Interviewer: How does a binder grip a surface that mixes greasy patches, charged side chains and exposed backbone? That is the problem posed by this MarR family EPS-associated transcriptional regulator from Burkholderiales, and our binder is a nanobody.

The target sequence: MATEDTDSARALEALRLLAARPEVSQRELSRALGLSLGKTHYVLHALLDRGLVKVRNFKRSDRKMAYAYVLTPAGLRQKLRLTRAFLSRKEAEYQVLRNTIAMLRNELDAPRQ

The starting nanobody: QVQLVESVGGLVQPGDSLRLSCAASGPFSRIFSMAWFRQVPGKEREFVSHILIGDGTGYADSVEGRFTISRDSAKRTVYLQMNTLAPEDTAAYYCAAAVLLDRAVSSPESYDSWGQGTLVTVSS

Modelled complex:
Amino acid sequence: MATEDTDSARALEALRLLAARPEVSQRELSRALGLSLGKTHYVLHALLDRGLVKVRNFKRSDRKMAYAYVLTPAGLRQKLRLTRAFLSRKEAEYQVLRNTIAMLRNELDAPRQ
Amino acid sequence: QVQLVESVGGLVQPGDSLRLSCAASGPFSRIFSMAWFRQVPGKEREFVSHILIGDGTGYADSVEGRFTISRDSAKRTVYLQMNTLAPEDTAAYYCAAAVLLDRAVSSPESYDSWGQGTLVTVSS
């Protein structure tokens, strides 16, 4: 497996998590990704440096300041691009599996001697 | 292990301006948030302002419009420009930094590095 595929899968998962849970803490993000805090920092900062994600502050209803993540337009495009690539790979895997099953069924249905 | 050194504060008159600075040093991870808090004796530390990675800023209601937080990326220094100072701004001002931020940005518990504090006195 190439490192690019692993990095792309982690980038997609991070973008999906940040889109779904914009108010996630860094520790919560670490747990959800199944990564150490150090690796989580690396992934998050790569997204920030590439301009795919921004961090914004806001005031909560209790007047405390909080922060949230926002996917940029580039981040949304990248999330879609990665999602389509992942879906395409899974559809190809499904077709291979489907063909394999058909072959095995044919072998079992063939006349025996 | 992030060390924070604040500038000297001062004694000023109502309506005056004062600028505080906070220089971060030591081995760095990237700092996620730097903030200013203030404390009057006998009271809990009060959030004043913060600046996030990516330069988003926020202010307590009591200082919004009067105080401005900024950052000099070349010197790793955060500034608090305090305009239109009033006697109620008299406090010890503390710079704080967080590499990890689990809680609200305005909670002192969110910050793991603190400056020594600097006194700002606005005469009444």

Designer: The site spans helices, strands and a loop, each offering different chemistry. Every structure and binding effect here is computed, not measured. Numbering runs sequentially along each chain, without an antibody scheme. Each mutant is built on and compared with the best design so far, the template.

Interviewer: Is Leu52 to Ala with Leu101 to Phe a downgrade?

Designer: Yes, a large predicted downgrade. In the template, Leu52 of CDR2 rests on target Val55 and Asn57, and Leu101 of CDR3 on target Tyr67. The mutant has no reliable binding pose, so neither mutation can be singled out.

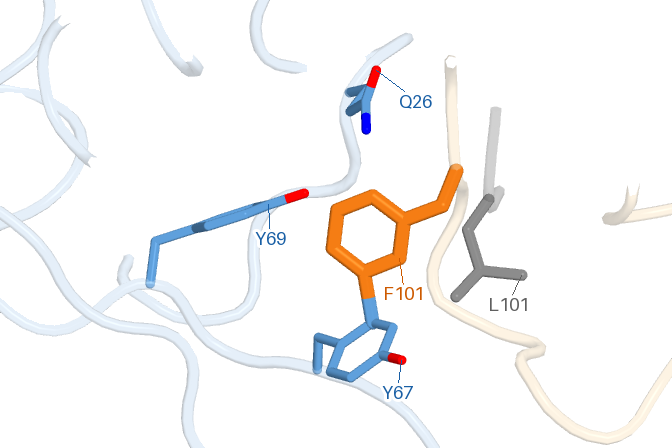
Leu101 to Phe near target Gln26, Tyr67 and Tyr69, with the old side chain gray, the new one orange and target residues blue. In every panel, a dashed line is a polar contact in that particular model; a bond that most other predictions lack is treated as absent in the text.

Interviewer: Does Gly58 to Arg with Asp102 to Glu strengthen or weaken binding?

Designer: It is predicted to weaken it greatly, leaving no credible pose. Gly58 grazes target Asn57 and Met65, while Asp102 forms a salt bridge with target Arg27. Glutamate keeps the charge, but its extra length or arginine's bulk may fit badly.

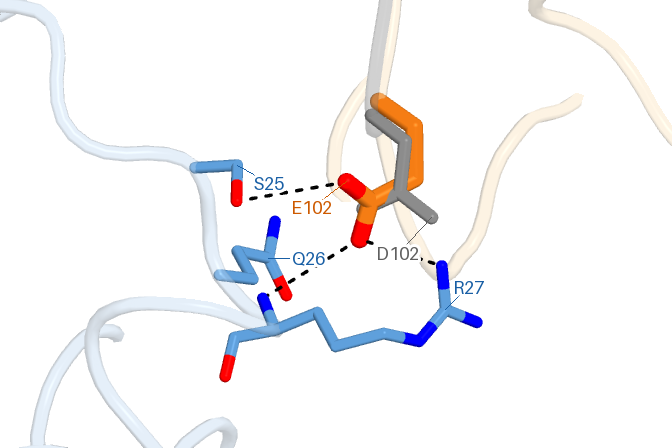
Asp102 to Glu beside target Ser25, Gln26 and Arg27.

Interviewer: Is Leu52 to Tyr with Tyr59 to Glu a poorer binder?

Designer: Yes, far poorer in prediction. Leu52 lies against the target's strand, and Tyr59 only brushes target Lys59. Glutamate might seem to suit that lysine, but no dependable pose emerges to explain the result.

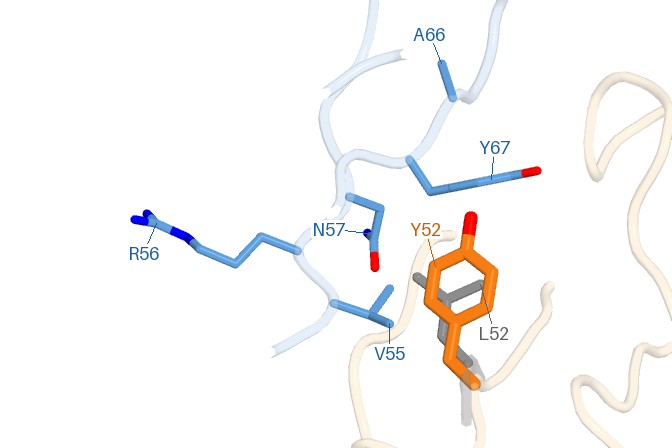
Leu52 to Tyr near target Val55, Asn57 and Tyr67.

Interviewer: Is binding worse or better with Ala104 to Glu?

Designer: Better, as modelled, and this becomes the template. Both side chains lie against target Lys64, so an acid plausibly suits the positive surroundings, though no salt bridge appears. CDR3 also resettles: Val99 reaches target His41, and Asp102 trades packing on target Arg27 for a backbone hydrogen bond to target Tyr67.

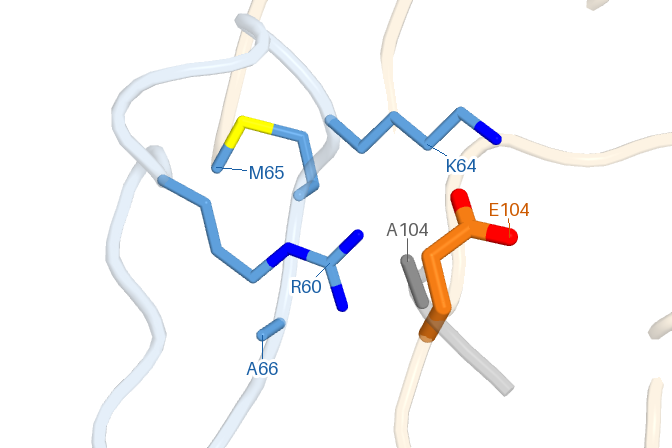
Ala104 to Glu among target Arg60, Lys64, Met65 and Ala66.

Interviewer: Does Arg30 to Leu with Phe32 to Leu damage the interface?

Designer: Yes, predicted binding suffers. In CDR1, position 30 swaps a backbone hydrogen bond to target His41 for simple packing. Phe32 lies against target Val55, Tyr67 and Tyr69, whereas leucine meets only target His45, perhaps lacking the ring's breadth.

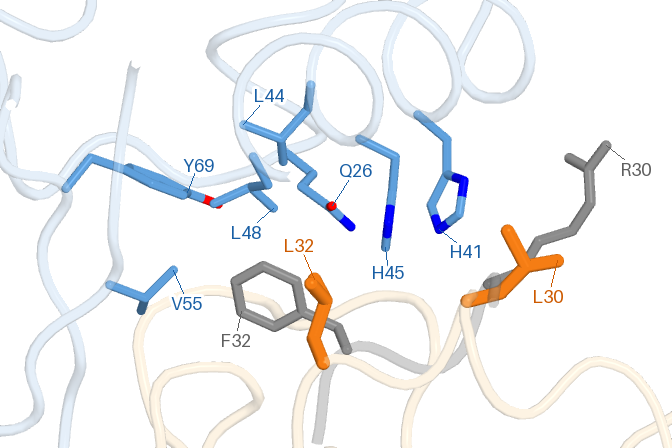
Arg30 to Leu and Phe32 to Leu near target His41, His45, Val55 and Tyr69.

Interviewer: Should Phe32 to Leu with Glu104 to Leu count as a step down?

Designer: Yes, a predicted step down. Leu32 again leaves the tyrosines for target His45. Leu104 touches target Arg60 and Lys64 but cannot complement their charge. Either mutation could be responsible.

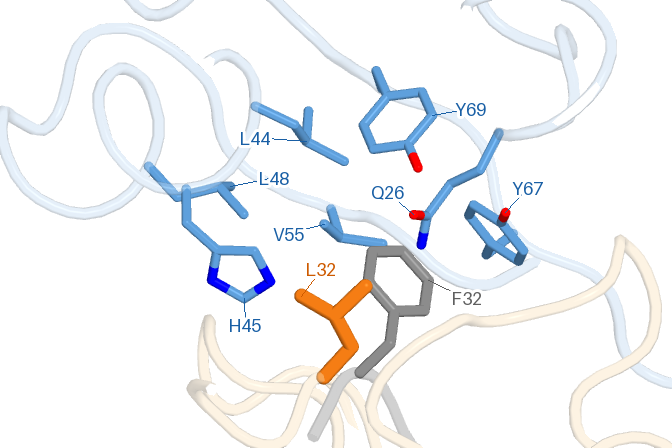
Phe32 to Leu near target His45, Val55, Tyr67 and Tyr69.

Interviewer: Which way does Arg30 to Val with Leu52 to Ile move binding?

Designer: Toward weaker predicted binding. Val30 loses the bond to target His41 and scarcely reaches target His45. Ile52 shifts from target Asn57 to Val55 and Tyr67, while CDR3 loses packing on target His41 and Gln26. Those losses may outweigh the new hydrophobic contacts.

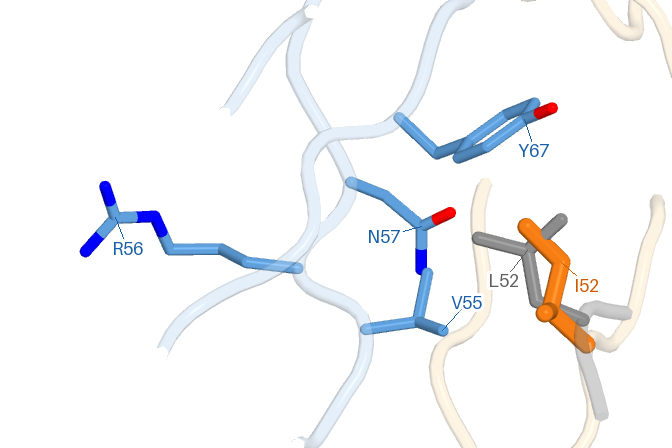
Leu52 to Ile beside target Val55, Asn57 and Tyr67.

Interviewer: Does Phe32 to Trp with Leu52 to Phe bind less well?

Designer: Yes, it is expected to. Trp32 spreads across target Gln26, His41, Leu44, Leu48 and Tyr69, while Phe52 takes over target Val55 and Tyr67. Framework Phe47 loses target Met65, however, and Val99 loses target His41. Bigger rings need not mean a better overall fit.

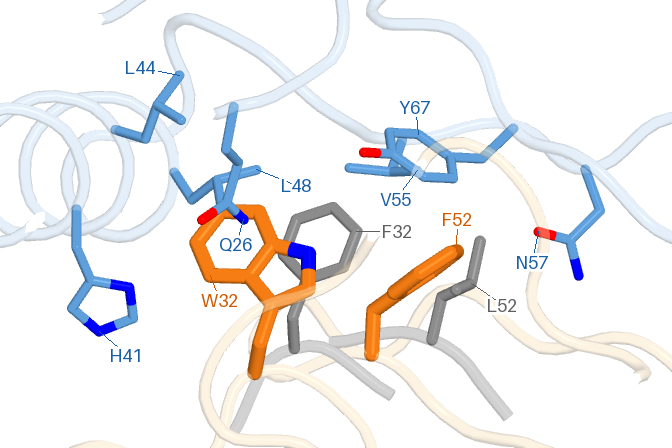
Phe32 to Trp and Leu52 to Phe near target Leu44, Leu48, Val55 and Tyr67.

Interviewer: Worse or better with Leu52 to Phe alone?

Designer: Predicted worse. The ring leaves target Asn57 for Val55 and Tyr67, and Phe32 loses those same two partners. I infer that the binder's rings compete for one patch.

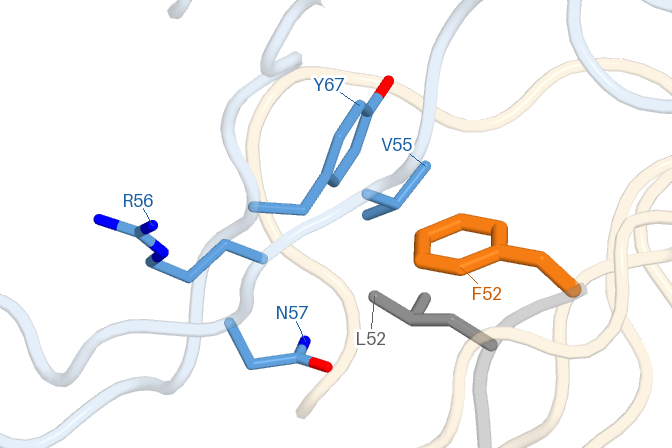
Leu52 to Phe beside target Val55, Asn57 and Tyr67.

Interviewer: Does Ile53 to Tyr with Tyr59 to Ile harm the interface?

Designer: Yes, modelled binding declines. Tyr53 keeps target Leu48, adds His45 and hydrogen-bonds to target Asp49. But Ile59 lacks the old backbone bond to target Lys59, and His50 and Leu52 both come off target Asn57. The helix contacts may not repay those losses.

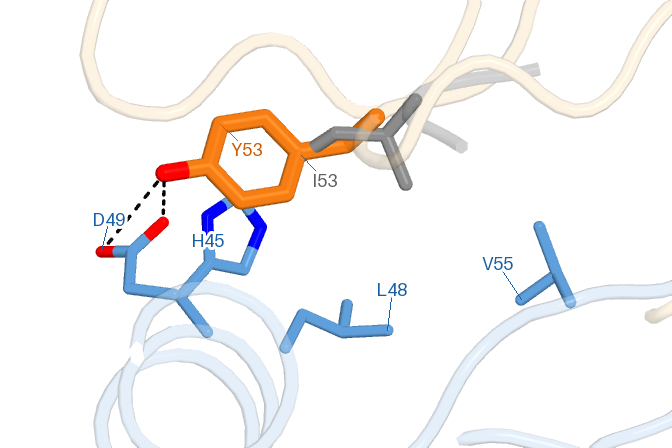
Ile53 to Tyr beside target His45, Leu48 and Asp49.

Interviewer: Is Ser106 to Ala a downgrade?

Designer: Yes, a computed downgrade. Serine packs against target Met65 and hydrogen-bonds to its backbone. Alanine has no hydroxyl and hardly touches it. Phe47 and His50 also lose contacts, suggesting this small anchor steadies the wider interface.

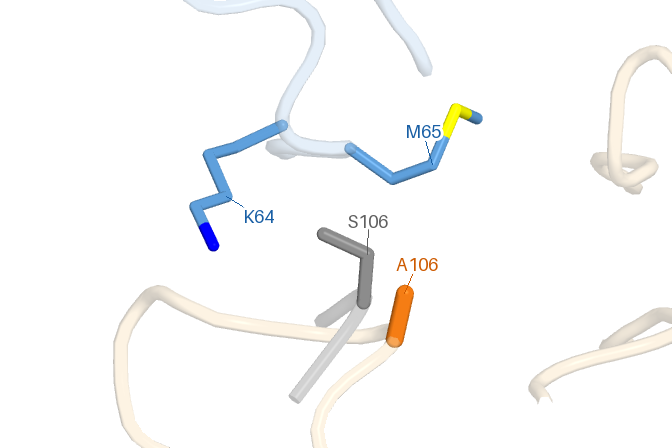
Ser106 to Ala beside target Lys64 and Met65.

Interviewer: Does Leu52 to Phe with Gly56 to Asn strengthen or weaken binding?

Designer: It is predicted to strengthen it, and both mutations enter the template. Phe52 again covers target Val55 and Tyr67. Where glycine only skimmed target Asn57, Asn56 hydrogen-bonds to it and packs on target Val55. Phe32 moves to target His41 and Leu44 on the helix. Since Phe52 alone loses ground, Asn56 makes the difference in this pairing, perhaps by restoring a hold on the strand.

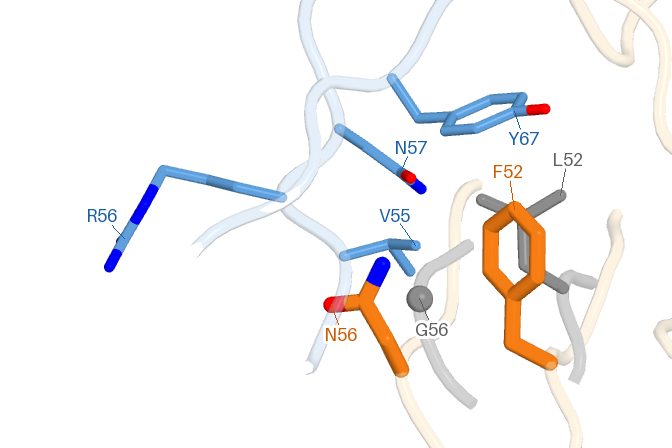
Leu52 to Phe and Gly56 to Asn along target Val55, Arg56, Asn57 and Tyr67.

Interviewer: Is Ser33 to Asn with Asp102 to Phe a poorer binder?

Designer: No, a better one by prediction, and both mutations carry forward. Position 33 has no lasting target contact either way, and 102 keeps its backbone bond to target Tyr67. Elsewhere, Asp61 gains a salt bridge with target Arg63, and Arg103 bonds to the backbone of target Glu23. The benefit may be indirect, and I cannot assign it to either mutation.

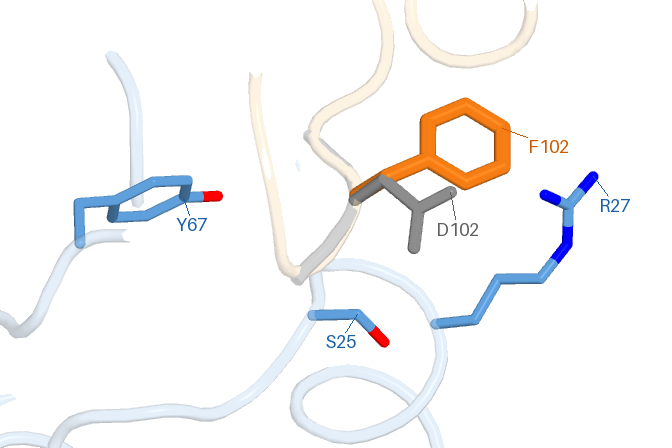
Asp102 to Phe near target Ser25, Arg27 and Tyr67.

Interviewer: Worse or better with Val105 to Ile?

Designer: Neither; predicted binding is about the same, so valine stays. Both pair backbone to backbone with target Met65 and pack on it and Tyr67. The extra carbon seems tolerated, although Arg103 loses its bond to target Glu23.

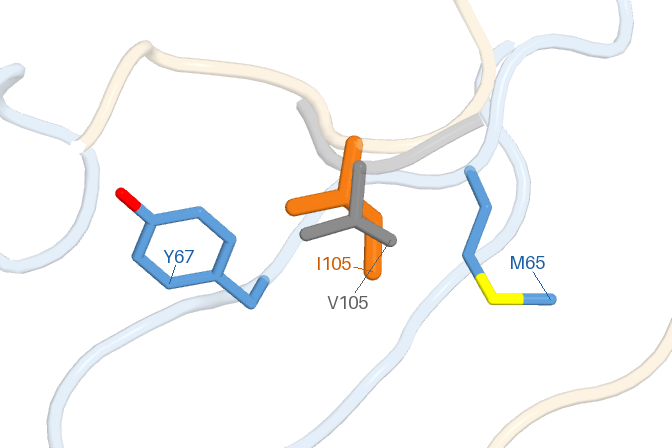
Val105 to Ile against target Met65 and Tyr67.

Interviewer: Does Phe102 to Tyr with Ser106 to Lys damage the interface?

Designer: Yes, severely in prediction, with no trustworthy pose. Lysine removes the hydroxyl that holds target Met65 and puts positive charge near target Arg63 and Lys64. That looks unfavorable, but Tyr102 may contribute too.

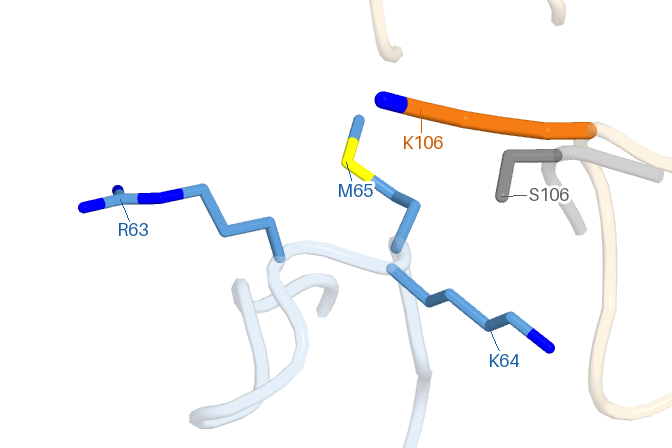
Ser106 to Lys near target Arg63, Lys64 and Met65.

Interviewer: Is Arg30 to Val with Phe102 to Tyr a step down?

Designer: Yes, a large predicted one. Val30 packs on target His41 and His45 but loses the backbone bond to His41. Tyr102 retains its bond to target Tyr67. Such modest contact changes do not explain so big a drop.

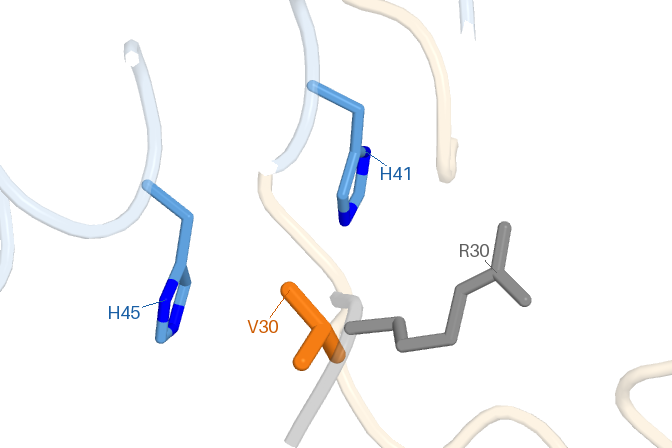
Arg30 to Val beside target His41 and His45.

Interviewer: Does Arg103 to Ala strengthen or weaken binding?

Designer: It weakens predicted binding sharply. Arginine forms a salt bridge with target Glu28, packs on target Ser25 and bonds to the backbone of target Glu23. Alanine does none of this, and Leu101 loses its backbone pairing with target Gln26. The long, positive side chain apparently secures CDR3 to this acidic corner.

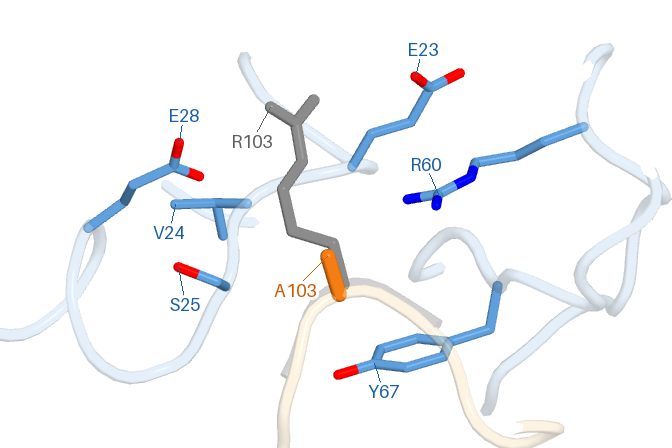
Arg103 to Ala near target Glu23, Ser25 and Glu28.

Interviewer: Is Ser29 to Thr with Phe102 to Asn a poorer binder?

Designer: Yes, poorer as modelled. Ser29 makes a backbone hydrogen bond to target His45, whereas threonine keeps no steady contact. Asn102 preserves the bond to target Tyr67. The lost CDR1 bond or the missing ring could be the cause.

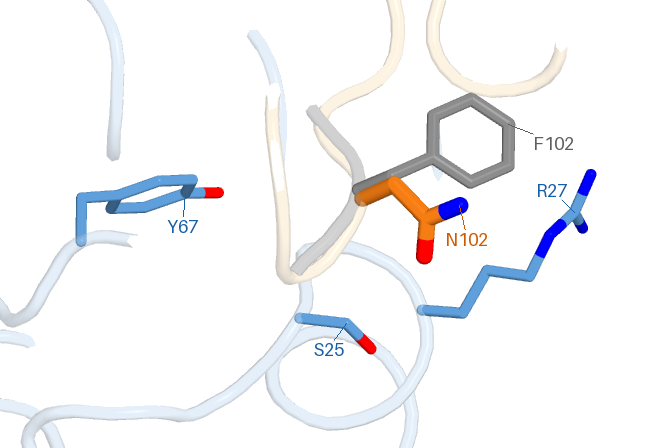
Phe102 to Asn near target Ser25, Arg27 and Tyr67.

Interviewer: Is binding worse or better with Phe52 to Thr and Leu101 to Phe?

Designer: Far worse in prediction, without a convincing pose. Threonine removes the ring covering target Val55 and Tyr67, and extra bulk at 101 might disturb the backbone pairing with target Gln26. Both Phe101 mutants also shrink position 52, so the causes remain entangled.

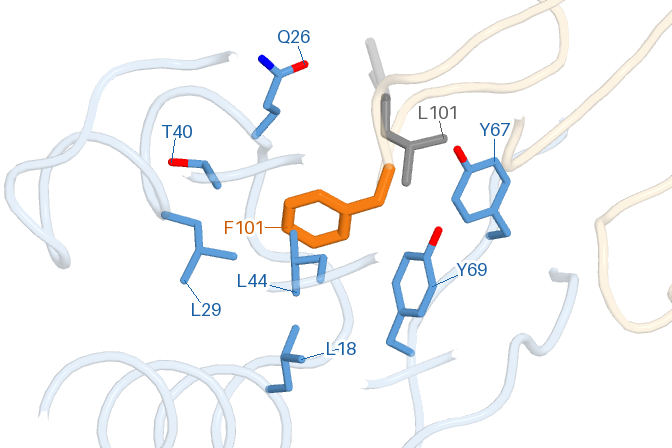
Leu101 to Phe near target Gln26, Leu44, Tyr67 and Tyr69.

Interviewer: Which design comes out best overall?

Designer: The one carrying Ser33 to Asn, Leu52 to Phe, Gly56 to Asn, Asp102 to Phe and Ala104 to Glu. Its predicted binding is far better than the start's, with a confidently modelled interface.

Its sequence: QVQLVESVGGLVQPGDSLRLSCAASGPFSRIFNMAWFRQVPGKEREFVSHIFIGDNTGYADSVEGRFTISRDSAKRTVYLQMNTLAPEDTAAYYCAAAVLLFREVSSPESYDSWGQGTLVTVSS

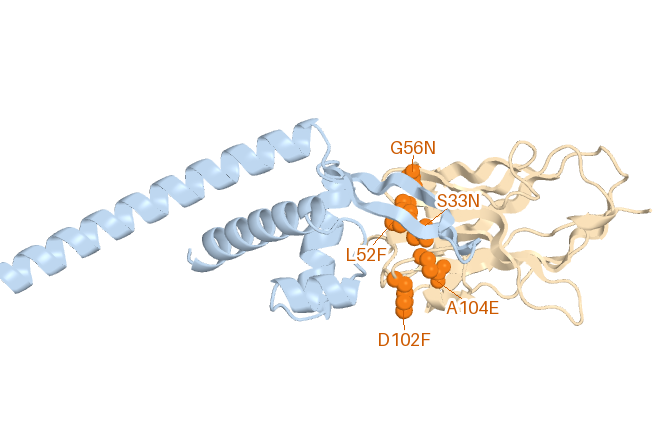
The final complex, with the target pale blue, the binder pale orange and side chains that differ from the start as orange spheres.

Interviewer: So what does this target want from a binder?

Designer: In CDR3, the predictions favor a long positive side chain at 103 for target Glu28, an acid at 104 near target Arg60 and Lys64, valine or isoleucine at 105, and serine's hydroxyl at 106 for the backbone of target Met65. Leu101 and Phe102 hold target Gln26 and Tyr67 through their backbones.

In CDR2, they favor Phe52 over target Val55 and Tyr67, provided polar Asn56 accompanies it. Nearby, Asp61 pairs with target Lys59 and Arg63. Phe32 and Ile53 supply hydrophobic cover for the target helix around Leu48, while binder residues 29 to 31 make backbone bonds to target His41 and His45.

They argue against stripping Arg103 or Ser106 of their polar groups, or adding Phe52 alone. Hydrophobic replacements for Arg30, Leu32, Phe101 and Tyr102 also warrant caution, though each appears only alongside another mutation.